# Substitutions in a minibinder against a RelE/ParE family toxin

The starting design is a 91-residue minibinder that lays two helices against a mostly helical face of its target, a type II toxin-antitoxin system RelE/ParE family toxin from Sphingomonadaceae.

Target: MRRVVWSERARADYLAAIRYFADDDPDAAERVGRAIHRTGEQLGEFSTGHPGRIIGTYEKSVQRFPYIIAYTLADNGRTVAILRVIHTSRDWREDESPG

Starting design: QEDFSFSLRAFLAVLREILEEVKKRLPDISKKDISDFEFAFITVPASDDDPISKEELKSKVRKSIPSISDEDFDKLIDFFFQYIEEEQKKQ

In silico complex, binder last:
């Protein structure tokens, strides 16, 4: 079982995803928050993500929600380092668009 | 020990206010310690479906932030319990 570490940026991404819903739909905020966290922690058991759009990273989709978790394997594969939590509709265009 | 069930929904509804009040009560606490506490607190699996005691929640969160002093931690955790309980009454 790998150790899962959430980077400072990934923690900020995670909280931002929750806050997006929190004022208007607290139940959705809870569901999305638990889904993102569970998906990230499960990578410690099985790194089931696909090669990511950034070389050296992997990406795992959060089921039923339009989010992905971007991560890398560190410490000779003993650590899952979660780098980002990305909303697939809101965030992809900014990351994909060259110049 | 009393069964403790907090609503993550109630916590998330007051999250911004909690951060502002923490800065007022613990002005010397680092941003890193605040972020670590916040993340540890909201990621502990405690809900109506999987409740835990206040003592167990406190223990799990304490272990996640070894750098914070016991005094500051006690203030933070008591503050969070107060806010969550007050918010749950509004539900």
């Amino acid at each position: 079982m790998r150790r899962v570490v959430w980077s400072e940026r990934a923690r900020a991404d995670y909280l931002a995803a929750i806050r997006y819903f929190a004022d208007d739909d607290p139940d959705a905020a809870e569901r999305v928050g638990r889904a993102i966290h569970r998906t990230g922690e499960q990578l410690g058991e099985f790194s089931t993500g696909h090669p990511g759009r950034i070389i050296g990273t992997y990406e795992k989709s959060v089921q039923r929600f339009p989010y992905i978790i971007a991560y890398t394997l560190a410490d000779n594969g003993r650590t899952v380092a979660i780098l980002r939590v990305i909303h697939t509709s809101r965030d992809w265009r900014e990351d994909e668009s060259p110049g | 020990q009393e069964d403790f069930s907090f609503s993550l929904r109630a916590f998330l509804a007051v999250l911004r206010e909690i951060l502002e009040e923490v800065k007022k009560r613990l002005p010397d606490i680092s941003k890193k310690d605040i972020s670590d506490f916040e993340f540890a607190f909201i990621t502990v699996p405690a809900s109506d479906d999987d409740p835990i005691s206040k003592e167990e929640l406190k223990s799990k969160v304490r272990k996640s932030i070894p750098s914070i002093s016991d005094e500051d931690f006690d203030k933070l955790i008591d503050f969070f319990f107060q806010y969550i309980e007050e918010e749950q009454k509004k539900q």

Binder helix 1 touches target P26 and E30. Helix 2 rests on target W6, Y14, L15, I18 and H37 and forms salt bridges with target R11 and R19. All structures and binding effects here come from computer prediction, not laboratory measurement. Each variant changes the binder and is compared with the parent, the best design so far.

## Helix 1 and the aromatic patch

Binder L12 grazes target I18 and A22, binder L15 grazes target L15 and R19, and binder T43 meets target Y14 and H37; D3 has no steady contact. Does D3N+L12A+L15F+T43Q increase predicted binding, decrease it or leave it unchanged?

Result: It is about unchanged, so the parent stays. F15 lies against target R19 and Q43 hydrogen-bonds to target H37, while A12 makes only glancing contact.

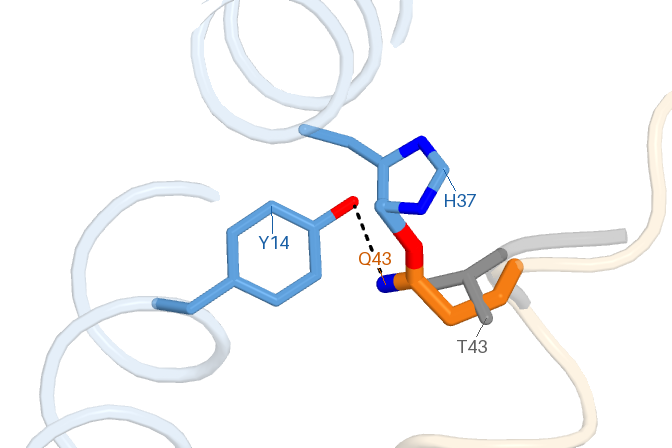
T43Q beside target Y14 and H37, with the old side chain gray, the new one orange and target residues blue. Throughout, dashed lines are the polar contacts of just the one model drawn; the discussion ignores those that don't recur across predictions.

Binder R9 rests on target P26, while L19 has no steady partner. Is binding impaired by R9L+L19W?

Result: Yes, it is predicted to be impaired, and no reliable pose emerges. Leucine may suit the acidic surroundings of target P26 poorly, or tryptophan may crowd the binder's fold.

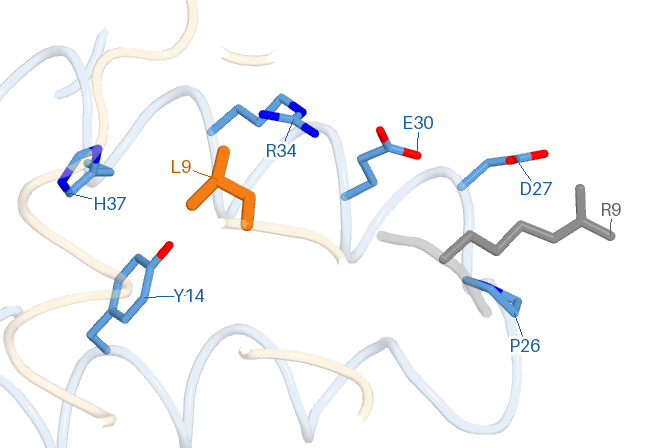
R9L laid onto the earlier design's pose, near target P26, D27 and E30.

Binder L15 lightly touches target L15 and R19, and binder T43 sits on target Y14 and H37. On a budget for improvements only, does L15F+T43Q qualify?

Result: It qualifies; predicted binding rises greatly, making this the parent. F15 covers target R19, and the longer Q43 hydrogen-bonds to target H37 while retaining Y14. Binder L12, A13 and P45 also gain contacts. The earlier inclusion of D3N+L12A evidently cancelled this benefit, perhaps by shortening residue 12.

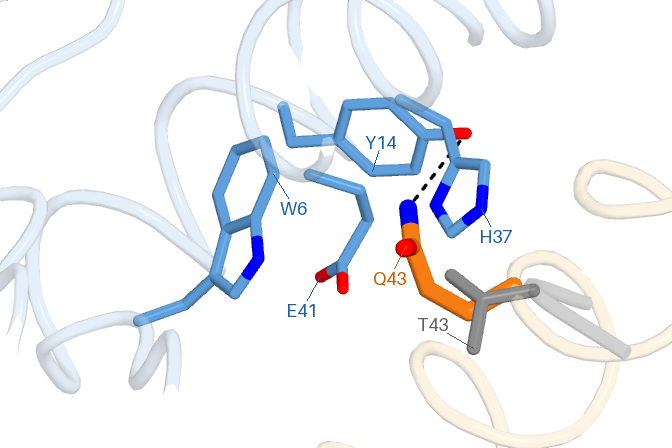
T43Q among target W6, Y14, H37 and E41.

Binder F39 nestles against target W6, R11 and Y14, and binder I42 against target Y14 and I18. How would you classify the effect of F39W+I42S?

Result: Predicted binding is greatly decreased, with no dependable pose. Tryptophan may be too large here, serine too small and polar, or both.

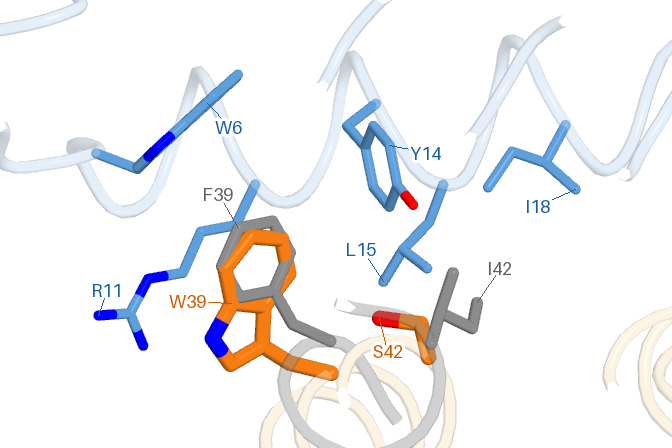
F39W+I42S with target W6, R11, Y14, L15 and I18.

## Along helix 2

Binder D36 forms a salt bridge with target R11. Does D36N impair binding?

Result: Yes, severely in the prediction, which finds no convincing pose. Asparagine is similar in size but neutral, so the charge probably matters.

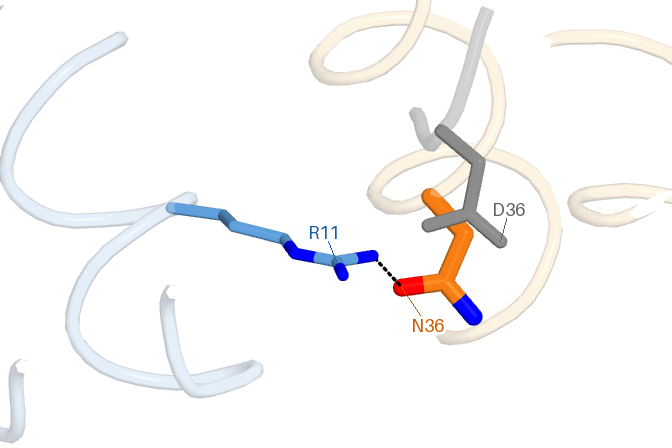
D36N beside target R11.

Binder Q43 touches target Y14 and hydrogen-bonds to H37. Binder A46 touches target R34 and H37, with a backbone hydrogen bond to R34. Does Q43F+A46G earn a place in the budget?

Result: It doesn't; predicted binding falls steeply and the pose is uncertain. Phenylalanine cannot supply glutamine's hydrogen bond, and glycine may loosen the helix end.

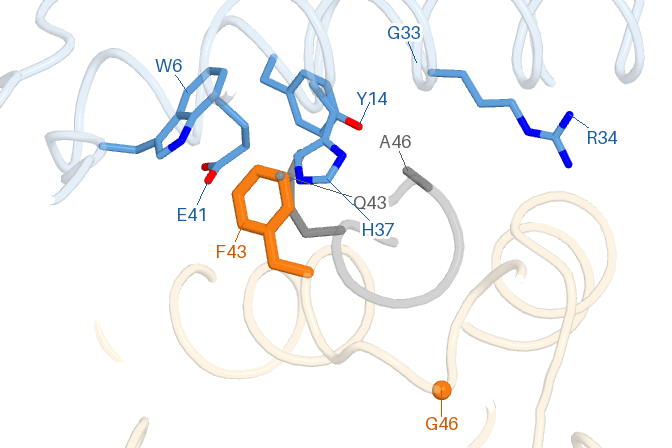
Q43F+A46G near target Y14, R34 and H37.

Binder F37 has no steady target contact. Is binding increased, decreased or unchanged by F37V?

Result: Predicted binding is increased, and this becomes the parent. V37 also stays off the target. Binder F15 gains target I18, while binder A46 loses target R34. These contacts do not clearly explain the gain, which may reflect repacking within the binder.

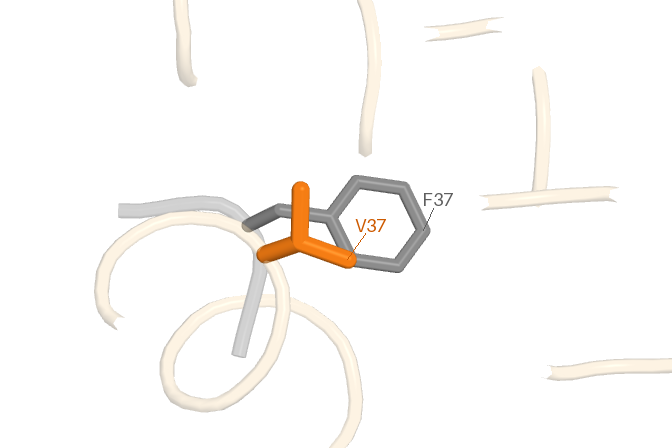
F37V, with no target residue close enough to draw.

In this parent, binder D36 pairs with target R11 but also lies near the like-charged target E8. Is binding impaired by D36N here?

Result: Yes, predicted binding is again badly impaired, without a reliable pose. Any relief from repulsion seems outweighed by losing the salt bridge.

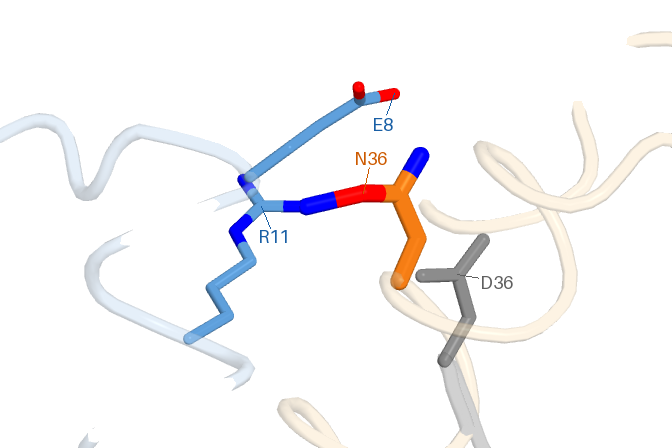
D36N with target E8 and R11.

## The charged rim and the ends of helix 2

Binder R9 and R16 form salt bridges with target D27 and D23, respectively. Binder S35 brushes target L15, and binder I42 contacts target Y14 and I18. Does R9L+R16S+S35D+I42A qualify as an improvement?

Result: It doesn't; predicted binding drops sharply, and no pose is trustworthy. The variant shifts charge and shrinks a hydrophobic contact together, so no single cause stands out.

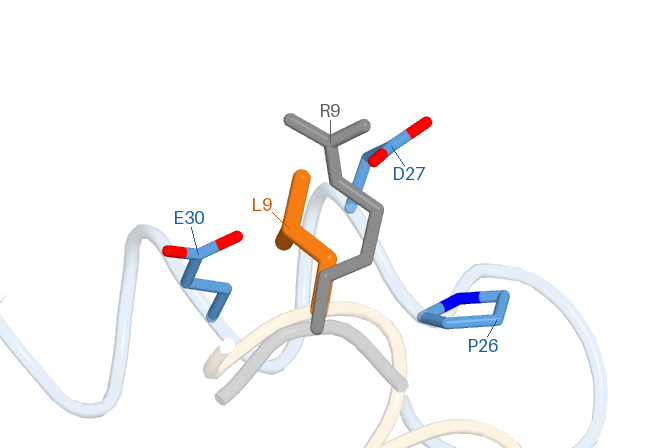
R9L laid onto the earlier design's pose, with target P26, D27 and E30.

Binder R16 pairs with target D23 and binder K32 with target E8, while binder S35 grazes target L15 and binder I42 meets target Y14 and I18. Which way does R16V+K32L+S35Q+I42T move binding?

Result: Predicted binding is greatly decreased, with the pose unresolved. Losing the charge beside target E8 or putting a hydroxyl on the hydrophobic patch could contribute.

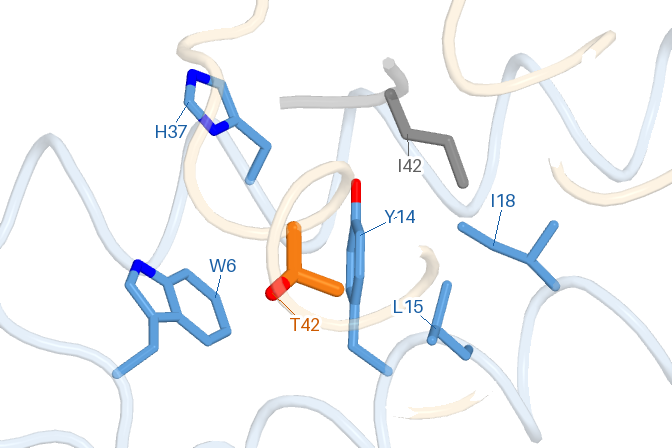
I42T laid onto the earlier design's pose, near target Y14, L15 and I18.

Binder S35 skims target L15, and binder A46 touches target H37. In the binder's loop, D48 grazes target R34 and D50 has no steady contact. Is binding impaired by S35Q+A46L+D48E+D50E?

Result: Not at all; it is predicted to be enhanced, giving a new parent. Q35 hydrogen-bonds to the backbone of target E8 and lies against target A12 and L15. L46 spans target R34 and H37. Neither glutamate makes steady contact, so the longer reach at 35 and 46 is the likelier explanation.

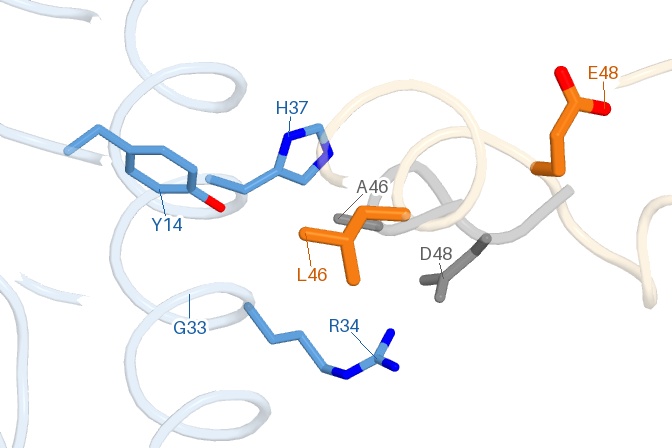
A46L+D48E near target G33, R34 and H37.

Binder K32 now rests against target E8. Does K32L merit the budget?

Result: It doesn't; predicted binding goes far down. L32 makes no steady contact, and helix 1 trades contacts, with binder L12 leaving target A29 and E30. A positive, flexible side chain probably suits this acidic edge better.

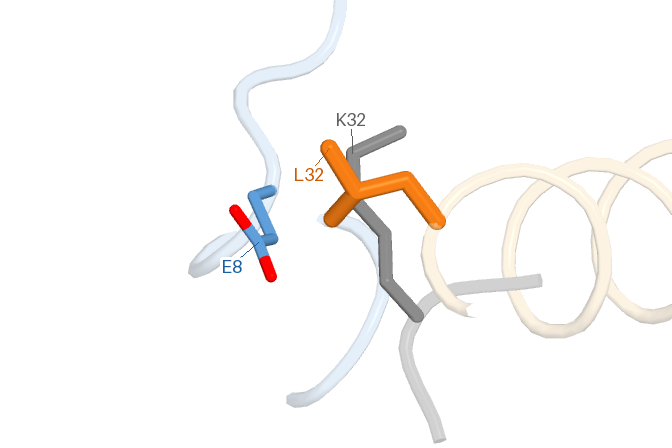
K32L beside target E8.

## The central patch and its flanks

Binder L8 touches target E30, and binder F39 contacts target W6, R11 and Y14. How would you classify L8H+F39K?

Result: Predicted binding is greatly decreased, with no credible pose. Both substitutions make hydrophobic positions polar, and lysine would bring a like charge toward target R11.

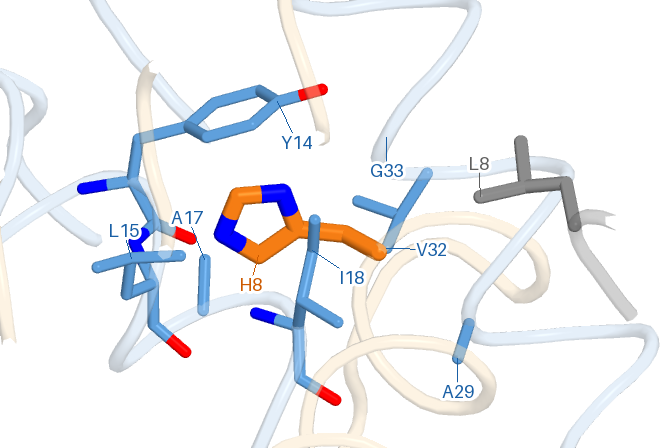
L8H laid onto the earlier design's pose, near target Y14, I18, A29 and G33.

Binder I42 bridges target Y14 and I18. Is binding impaired by I42L?

Result: Yes, it is predicted to weaken. L42 keeps target Y14 but loses I18, and binder R9 loses its packing against target D27. The two side chains are isomers, so isoleucine's branching probably fits better.

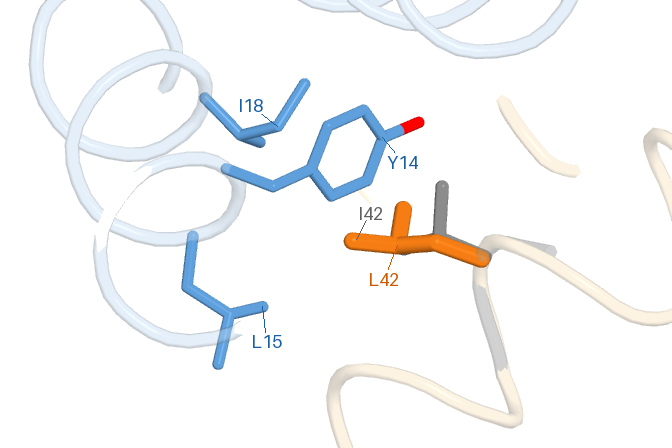
I42L with target Y14, L15 and I18.

Binder L12 contacts target A29 and E30, binder R16 pairs with target D23, and binder L46 covers target R34 and H37; K75 has no steady partner. Is L12V+R16V+L46A+K75A worth funding?

Result: It isn't; predicted binding falls heavily. V12 adds target P26, and V16 touches target D23 without a salt bridge. A46 loses target R34, and binder F15 loses target A22. Shorter side chains may loosen the fit, though their effects are not separated.

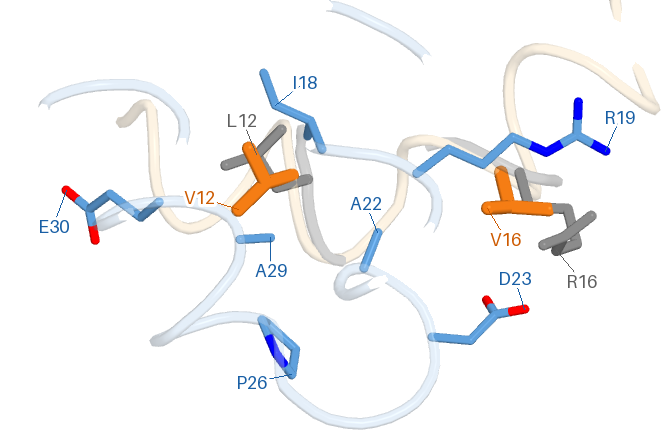
L12V+R16V near target D23, P26, A29 and E30.

Binder R16 makes a salt bridge with target D23. Is binding increased, decreased or unchanged by R16G alone?

Result: Predicted binding is about unchanged, and the parent stays. G16 only brushes target D23. This salt bridge seems dispensable, so its loss is unlikely to explain the earlier declines.

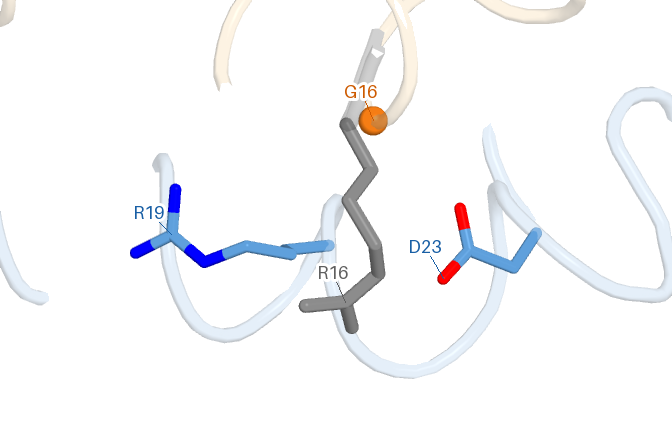
R16G beside target R19 and D23.

Binder K32 touches target E8, and binder E38 touches target L15 and pairs with R19. Binder Q43 hydrogen-bonds to target Y14 and H37, and binder L46 covers target R34 and H37. Is binding impaired by K32L+E38A+Q43M+L46A?

Result: Yes, the predicted impairment is large. M43 reaches target W6 but loses the hydrogen bonds, A38 loses the salt bridge, A46 leaves target R34, and L32 scarcely meets target E8. K32L alone causes a large predicted loss, so the others' shares are unclear.

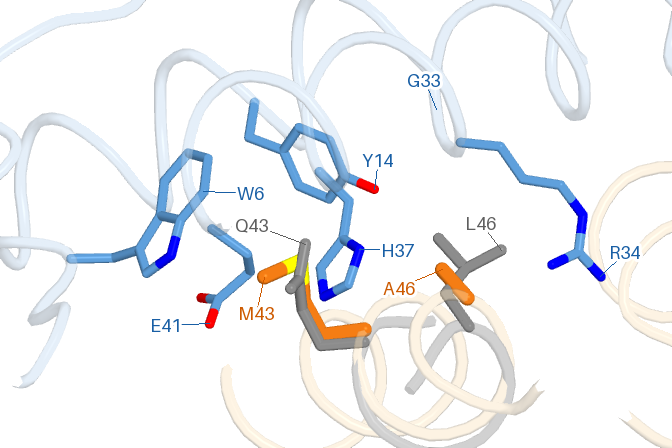
Q43M+L46A near target W6, Y14, R34 and H37.

Binder R9, R16, D36 and E38 form salt bridges with target D27, D23, R11 and R19, respectively. Does R9K+R16Y+D36P+E38K qualify for the budget?

Result: It doesn't; predicted binding plunges, leaving no reliable pose. Proline removes the charge at 36 and may break helix 2, while K38 would likely repel target R19.

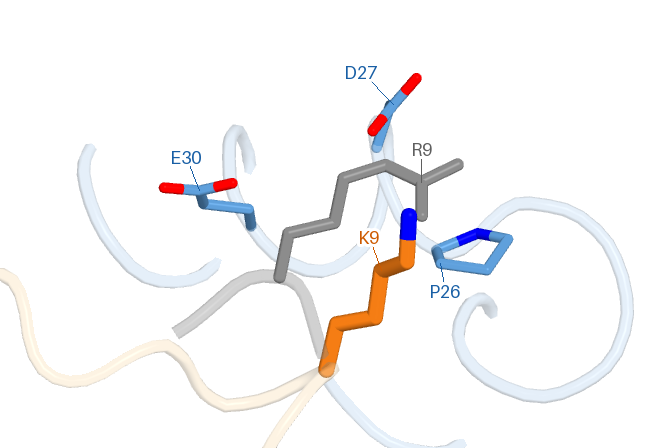
R9K with target P26, D27 and E30.

## The interface as a whole

The best design carries L15F+S35Q+F37V+T43Q+A46L+D48E+D50E. It is predicted to bind far better than the starting design, with a confidently modelled interface.

Final design: QEDFSFSLRAFLAVFREILEEVKKRLPDISKKDIQDVEFAFIQVPLSEDEPISKEELKSKVRKSIPSISDEDFDKLIDFFFQYIEEEQKKQ

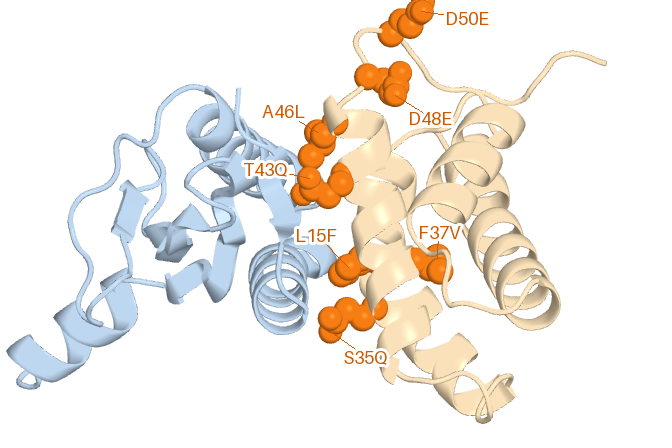
The final complex, with the target pale blue, the binder pale orange and side chains that differ from the start as orange spheres.

The predictions favor a closely fitted hydrophobic center, with binder F39 against target W6, R11 and Y14, and binder I42 against target Y14 and I18. Around it, they favor a negative charge at binder 36 for target R11 and lysine at binder 32 beside target E8. Single substitutions support the choices at 32, 36 and 42, as well as valine over phenylalanine at 37, off the interface.

Evidence from combined substitutions favors an aromatic ring at binder 15, hydrogen-bonding glutamines at 35 and 43, and leucine at 46 over target R34 and H37. Binder L8, R9, L12 and E38 are sensible to keep, though none is tested alone, whereas the salt bridge from binder R16 appears optional. The predictions argue against neutralizing binder 32 or 36, reshaping 42, or putting polar side chains into the hydrophobic center.